The target is a CinA C-terminal domain-containing protein from Pseudomonadota.

Target sequence: MQTDLALTQQLIKLLKKHKFKVATAESCTGGMLAALLTTYSGSSTWFERGWVTYSNAAKIAELNVAEALINKHGAVSAEVASKMAEGALTASYADLSIAITGIAGPSGGTQEKPVGLVYFAFSMPDKPTSTICKNLTGSRSQIRFMACCEALQGAIDKFKV

Starting minibinder sequence: DKEVDKLIKKVLILVKKYGLDEKKVKKVIKEFDPNDLKSVEAGMKVFTELMAKLDEKGDDENLEKAENVMSKLYVLKNKAEKEAENQ

The two are predicted to dock like this:
């Protein structure tokens, strides 16, 4: 996987300009977003911390996602993505949190929640948490890569008027 | 631009090698305008398909190059969206 991406550099530039630190809450991307954000030396200037909550138990224990919420909506949902982002923001010193939960495949999809379904959430202090849903295509590796690109893009969008 | 011409040639070689629609890709390239949102999105669709095929065939070197291009297309999409809002 290529880690030196123009898109990552664009977000880092914005984080530095605004003196923001970012936290990540990843599931299906397995830490790839955190790896992208820490590609360059000095990354502690903009990267505060990251979680890889790959299991439901981890989402509950580490990010304070309610078990009832997961039971009701599933782990791959706007509701769980939103609570993952809020949990990461609350448990860190970040100014922006980014959450990713989805189905990278090749298995694990259903007719209602197919392989490539990925939810993103973005949380900032004193602002409503926003969510994005994408239907990504390709192999497991491509879905994970494209999910990171969409997460970077969504974070960049938080700095637009 | 000399580097853009190299990229176009490489893309067309890979499209032909892996059985993608060469005629469709040539049209997207010919009509490509980095300031036009629909044009940039069409380019992103081409690279989504190309990356999927490169990954399927285990062509990791070209897959990494295509990932770099896709990242740049996201940056171009940002610029094109901003310009579309001003119209």
């Amino acid at each position: 996987m290529q880690t030196d991406l123009a898109l990552t550099q664009q977000l880092i530039k914005l984080l530095k300009k605004h003196k923001f630190k970012v936290a990540t809450a990843e599931s299906c991307t397995g830490g790839m977003l955190a790896a992208l954000l820490t590609t360059y030396s000095g990354s502690s200037t903009w990267f505060e911390r990251g979680w890889v909550t790959y299991s439901n138990a981890a989402k509950i224990a580490e990010l304070n996602v309610a078990e009832a919420l997961i039971n009701k909506h599933g782990a791959v949902s706007a509701e769980v993505a939103s609570k993952m982002a809020e949990g990461a923001l609350t448990a860190s010193y970040a100014d922006l949190s980014i959450a990713i939960t989805g189905i990278a495949g090749p298995s694990g999809g259903t007719q209602e929640k197919p392989v490539g379904l990925v939810y993103f959430a973005f949380s900032m202090p004193d602002k409503p948490t926003s969510t994005i849903c994408k239907n990504l295509t390709g192999s497991r590796s491509q879905i994970r890569f494209m999910a990171c690109c969409e997460a970077l893009q969504g974070a960049i969008d938080k700095f637009k008027v | 631009d000399k580097e853009v011409d190299k990229l176009i040639k490489k893309v067309l070689i890979l499209v032909k090698k892996y059985g993608l629609d060469e005629k469709k890709v040539k049209k997207v390239i010919k009509e490509f305008d980095p300031n036009d949102l629909k044009s940039v999105e069409a380019g992103m669709k081409v690279f989504t398909e190309l990356m999927a095929k490169l990954d399927e065939k285990g062509d990791d070197e070209n897959l990494e190059k295509a990932e770099n291009v896709m990242s740049k297309l996201y940056v171009l999409k940002n610029k094109a969206e901003k310009e579309a809002e001003n119209q």

None of these binders has been made or tested, so every structure and every effect on binding is a computed prediction.

The first variant carries E67→R, in the binder's fourth helix. The original glutamate hydrogen-bonds to the backbone of target Q2 and rests against target F145. With the swap, the design is expected to be a stronger binder, and it becomes the template, the best design so far and the one on which further swaps are made. R67 keeps the contact with F145 but hydrogen-bonds to target S141 and Q142 in place of Q2. Arginine ends in a flat guanidinium group that can donate hydrogen bonds in several directions, and this probably lets it engage the polar side chains of that target helix while staying against the aromatic ring.

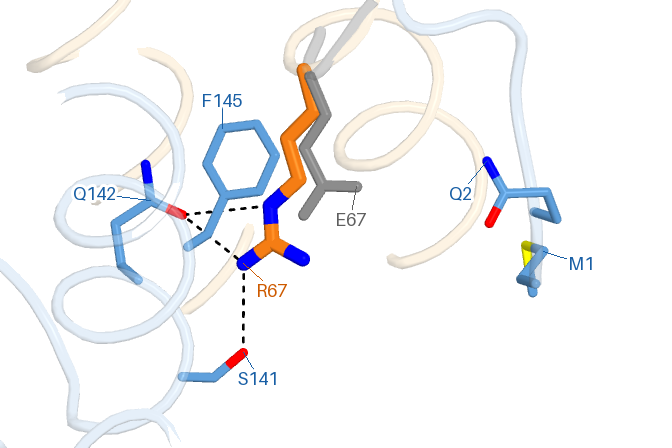
E67→R near target M1, Q2, S141, Q142 and F145, with the old side chain in gray, the new one in orange and the target's residues in blue. Only one of the repeated predictions is pictured each time, with dashes for its possible hydrogen bonds; the text goes by what most predictions agree on, which may be fewer bonds.

Next comes S71→K, one turn along the same binder helix. The serine sits against target L5 and hydrogen-bonds to the backbone of A6 and L7. This variant is expected to be a far weaker binder, and S71 stays. The prediction settles on no reliable arrangement of the two proteins, so there are no new contacts to inspect. A side chain as short as serine can reach the target's backbone only where the chains come very close, and lysine is likely too long for that space.

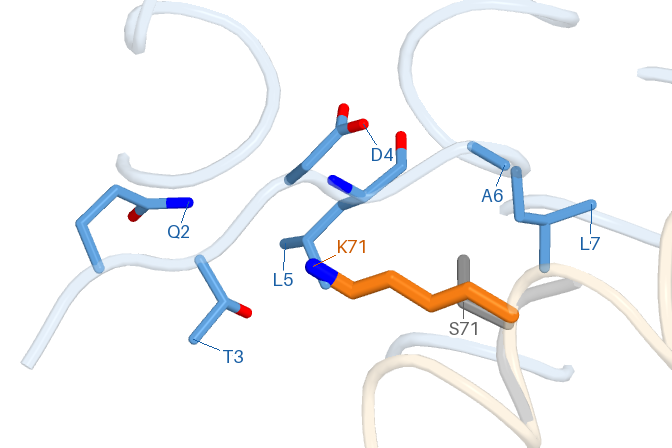
S71→K laid onto the template's pose, with target Q2, T3, D4, L5, A6 and L7.

E81→Y changes a binder residue further along the fourth helix, where the glutamate forms a salt bridge with target K160 but also lies near the like charge of target D157. A much weaker binder is expected, so the swap is dropped. The tyrosine only grazes K160. A neutral side chain removes any repulsion from D157, but it also gives up the salt bridge, and the result suggests that the attraction is worth more than the repulsion costs.

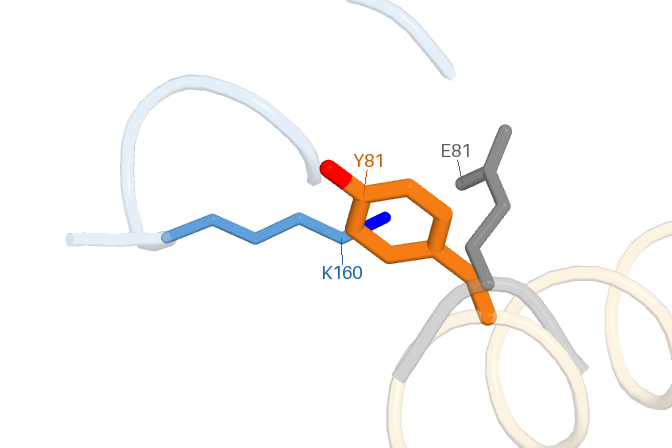
E81→Y beside target K160.

R67→M returns to the binder's arginine, which hydrogen-bonds to target S141 and Q142 and lies against F145. The methionine version is expected to be a weaker binder than the template, which keeps R67. M67 still touches F145 and adds a contact with target M1, but it makes neither hydrogen bond. Nonpolar contact alone apparently does not replace what the arginine's polar tip provides.

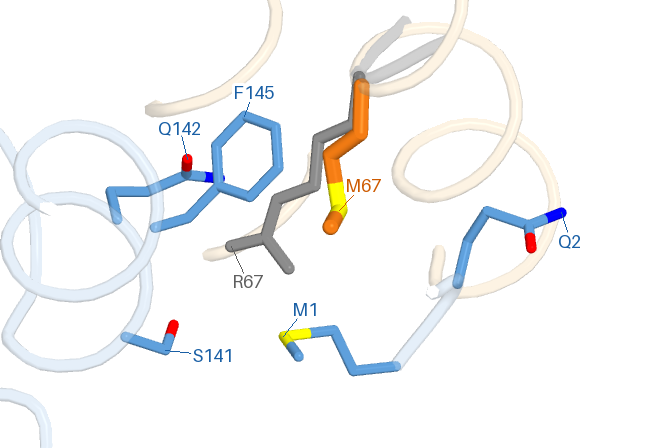
R67→M among target M1, Q2, S141, Q142 and F145.

In the binder's third helix, M51→E replaces a methionine that, in the current template, only brushes target Q142, F145 and M146. Despite that light contact, the variant is expected to be a far weaker binder and is set aside. No trustworthy model of the complex emerges. One plausible reason is that a carboxylate beside F145 and M146 would be partly shielded from water, with no positive partner to compensate.

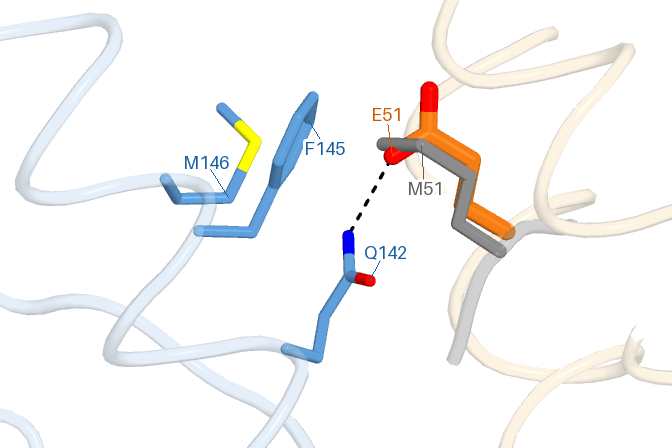
M51→E facing target Q142, F145 and M146.

M51→F puts an aromatic ring in place of the same methionine, with its slight contacts to target Q142, F145 and M146. Here too the expectation is a much weaker binder, and M51 remains. The phenylalanine does settle against Q142 and F145, while the binder's R67 loses its hydrogen bond to Q142. These changes do not clearly account for so large a drop, though a rigid ring may fit less comfortably than a flexible chain. Taken together, the swaps at position 51 suggest that shape matters here as well as nonpolar character.

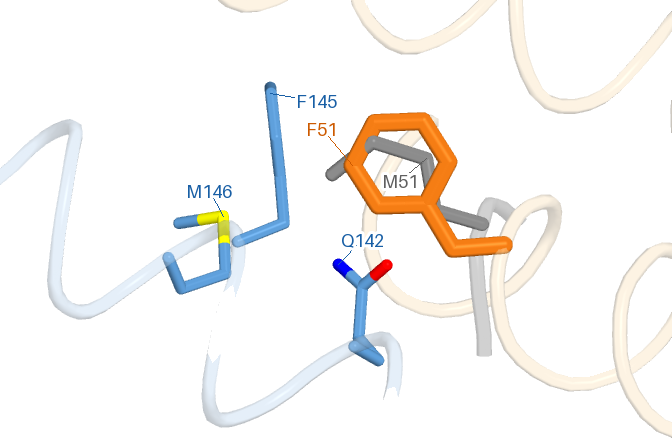
M51→F facing target Q142, F145 and M146.

The neighboring binder position takes A52→K. The alanine makes only marginal contact with target Q142. This design is expected to be a stronger binder and takes over as the template, now with K52 and R67. The lysine reaches a target loop, where it hydrogen-bonds to T137 and lies along T137 and G138. Its length seems to be the advantage, since the hydrocarbon portion covers surface that alanine cannot reach and the terminal amine finds a polar partner.

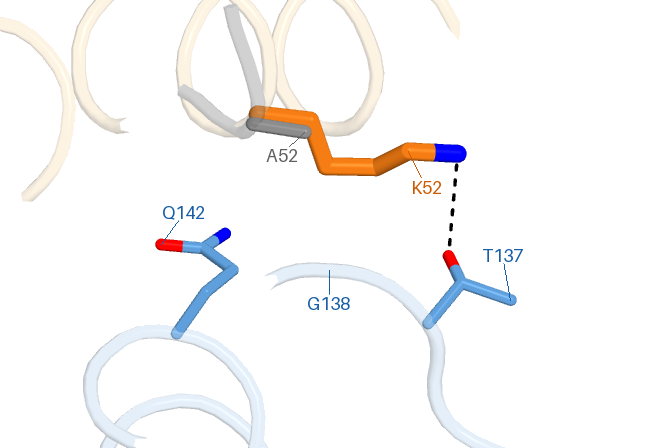
A52→K with target T137, G138 and Q142.

R67→K exchanges one positive side chain for another, at the binder position that contacts target F145 and hydrogen-bonds to S141 and Q142. The outcome is a design expected to be a far weaker binder, so the arginine is retained. K67 touches F145 but forms neither hydrogen bond. The third helix's contacts change as well: binder T48 and K52 gain backbone hydrogen bonds to target Q142, and K52 loses its bond to T137. Positive charge is evidently not enough at position 67. Of the glutamate, methionine, lysine and arginine tried there, all touch F145, but only arginine also bonds to the polar residues of that helix, which may be why it fares best.

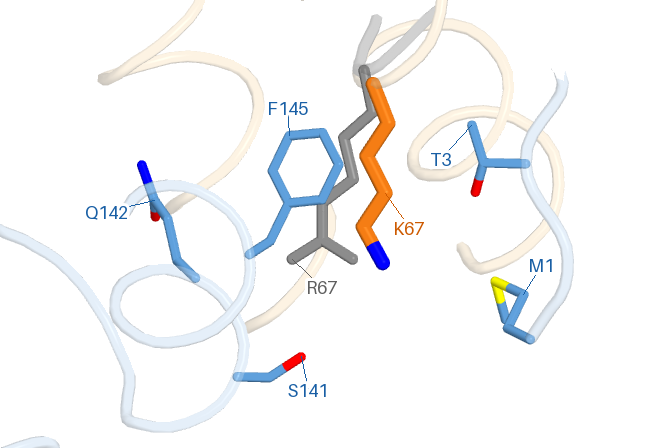
R67→K among target M1, T3, S141, Q142 and F145.

T48→I alters a threonine in the binder's third helix that has just a glancing contact with target Q142. A stronger binder is expected, and I48 joins K52 and R67 in the template. The isoleucine nestles against target M146. Elsewhere, binder K52 now leans on Q142, while R67 gives up its hydrogen bond to that residue. Isoleucine keeps threonine's branched shape but is larger and wholly nonpolar, which probably suits the methionine opposite. The gain also shows that the bond between R67 and Q142 is dispensable in this setting, so its loss is unlikely to be the whole explanation for the earlier setbacks.

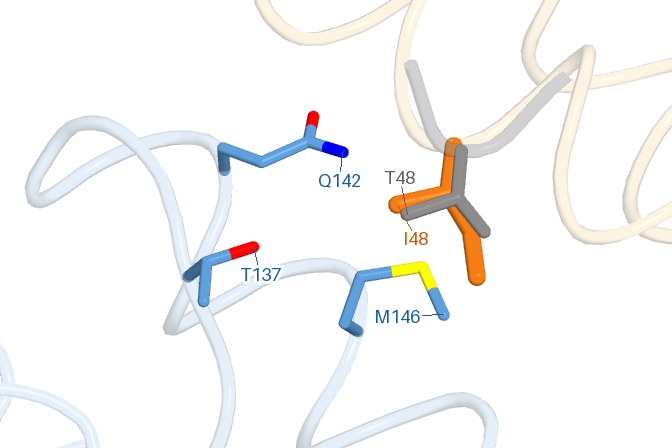
T48→I with target T137, Q142 and M146.

Back in the fourth helix, N78→D replaces a binder asparagine that hydrogen-bonds to target Q10, Q153 and K160. The variant is expected to be a much weaker binder and is not carried forward. The two chains adopt no dependable pose. Aspartate has almost the same shape as asparagine, but it can only accept hydrogen bonds, whereas the amide can also donate them. It also brings a negative charge near target D157. Either difference could outweigh any attraction to K160.

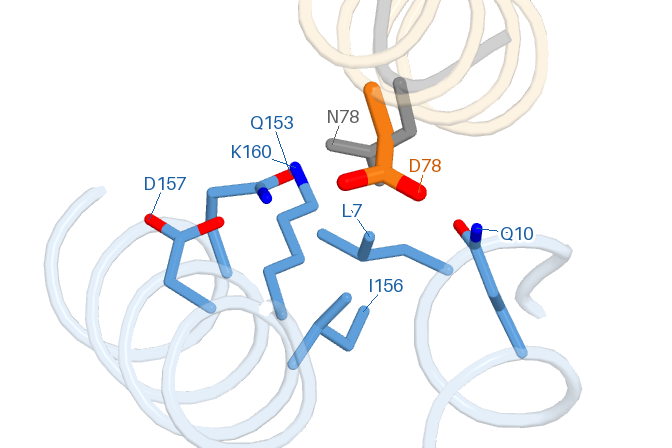
N78→D laid onto the template's pose, with target L7, Q10, Q153, I156, D157 and K160.

N68→K + K79→E changes two positions in the binder's fourth helix together. N68 hydrogen-bonds to target Q2, and K79 has no consistent contact with the target. The combined variant is expected to be a stronger binder, and both swaps enter the template. K68 rests against Q2 without the hydrogen bond, and E79 likewise has no lasting partner on the target. These contacts do not explain the improvement, and since neither swap is tried alone, neither can be given the credit.

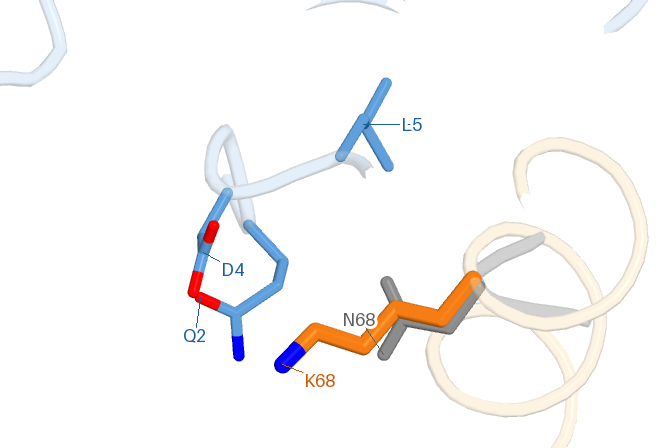
N68→K near target Q2, D4 and L5.

Y74→H acts on the middle of the binder's fourth helix. The tyrosine lies against target L7, M146, C149, E150 and Q153, and it hydrogen-bonds to E150. With histidine, the design is expected to be a far weaker binder, and the template is unchanged. The complex can no longer be modelled with confidence. Histidine is still aromatic and able to hydrogen-bond, but it is shorter and more polar, so it probably cannot both cover the nonpolar residues and reach E150.

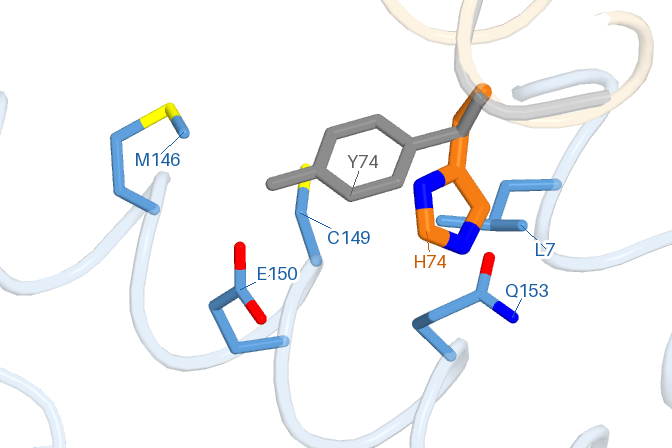
Y74→H laid onto the template's pose, with target L7, M146, C149, E150 and Q153.

Y74→V puts a small nonpolar side chain in place of that tyrosine, with its broad contact from target L7 to Q153 and its hydrogen bond to E150. Again a much weaker binder is expected, and Y74 is kept. No convincing pose is found. Valine would leave much of the site unfilled and has nothing to offer E150. Since neither a smaller polar ring nor a small hydrophobic group serves, the site appears to favor tyrosine's combination of bulk, reach and a hydroxyl, though these variants do not separate those features.

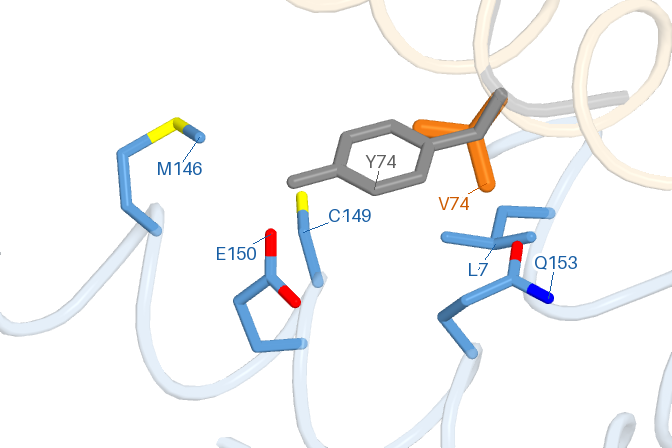
Y74→V laid onto the template's pose, with target L7, M146, C149, E150 and Q153.

V75→A shortens the adjacent binder residue, which sits against target A6 and Q10. This small change gives a design expected to be a far weaker binder, so the valine stays. The prediction cannot place the variant reliably on the target. Removing valine's methyl groups would likely open a gap against the target's first helix, right beside the contacts made by binder S71 and Y74.

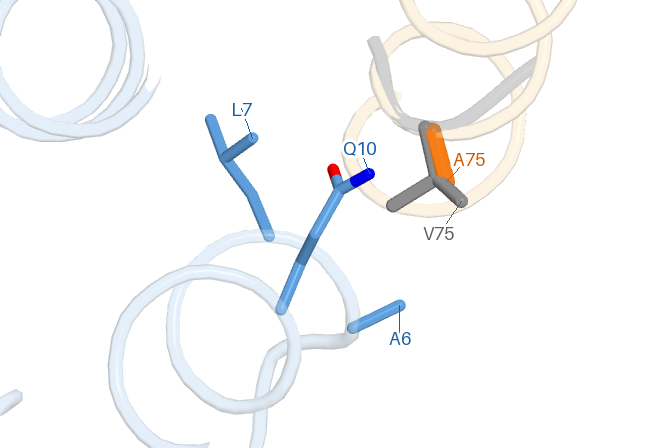
V75→A laid onto the template's pose, with target A6, L7 and Q10.

N78→D is now tried on the template that includes K68 and E79. The binder's asparagine still hydrogen-bonds to target Q10, Q153 and K160, and it also lies against Q10. As before, the aspartate variant is expected to be a much weaker binder and is discarded, with no credible pose to examine. The same result in both backgrounds supports the inference that this site prefers a neutral amide to a carboxylate.

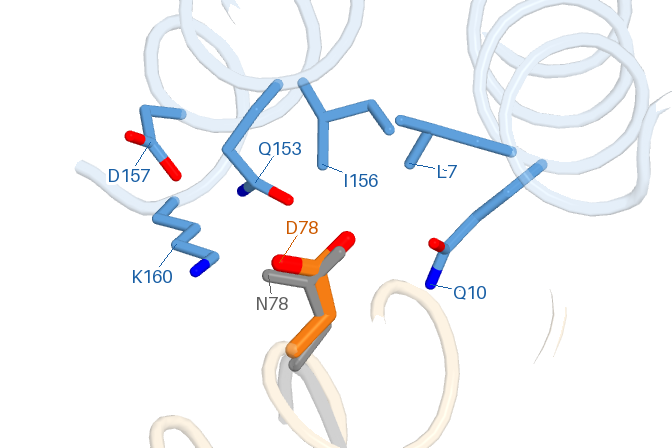
N78→D laid onto the updated template's pose, with target L7, Q10, Q153, I156, D157 and K160.

The best design overall carries T48→I + A52→K + E67→R + N68→K + K79→E. It is expected to be a far stronger binder than the starting design, and its interface is predicted with confidence.

Final sequence: DKEVDKLIKKVLILVKKYGLDEKKVKKVIKEFDPNDLKSVEAGMKVFIELMKKLDEKGDDENLEKARKVMSKLYVLKNEAEKEAENQ

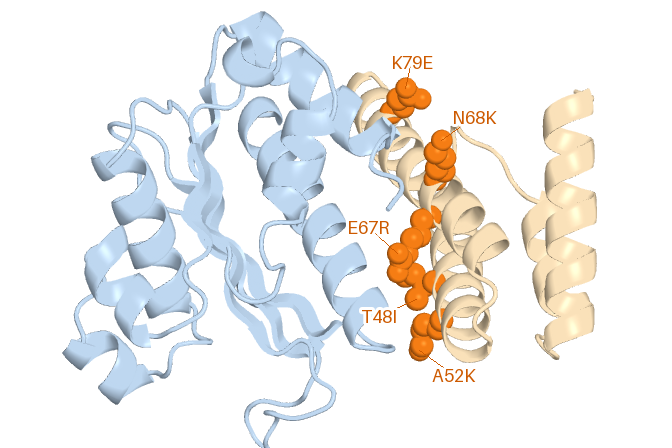
The whole final complex, with the target in pale blue, the binder in pale orange and the side chains that differ from the start as orange spheres.

On this target, the predictions favor an interface built around the binder's fourth helix. They call for a small hydroxyl at position 71 to meet the backbone of target A6 and L7, a tyrosine at 74 to cover L7, M146 and C149 while bonding to E150, and a valine at 75 against A6 and Q10. Further along, they favor a neutral amide at 78 among target Q10, Q153 and K160, and an acidic side chain at 81 to pair with K160. At 67, arginine is preferred, lying on target F145 and bonding to S141. K68 and E79 are supported only as a pair.

From the third helix, the predictions favor a branched nonpolar residue at 48 against target M146, a flexible methionine at 51 against Q142 and F145, and a long lysine at 52 reaching T137 and G138. Binder D55 hydrogen-bonds to target S139 but is never varied, so its importance is unknown. The changes to avoid are a long side chain at 71, smaller ones at 74 or 75, a negative charge at 51 or 78, an aromatic ring at 51 or 81, and lysine or methionine in place of the arginine at 67.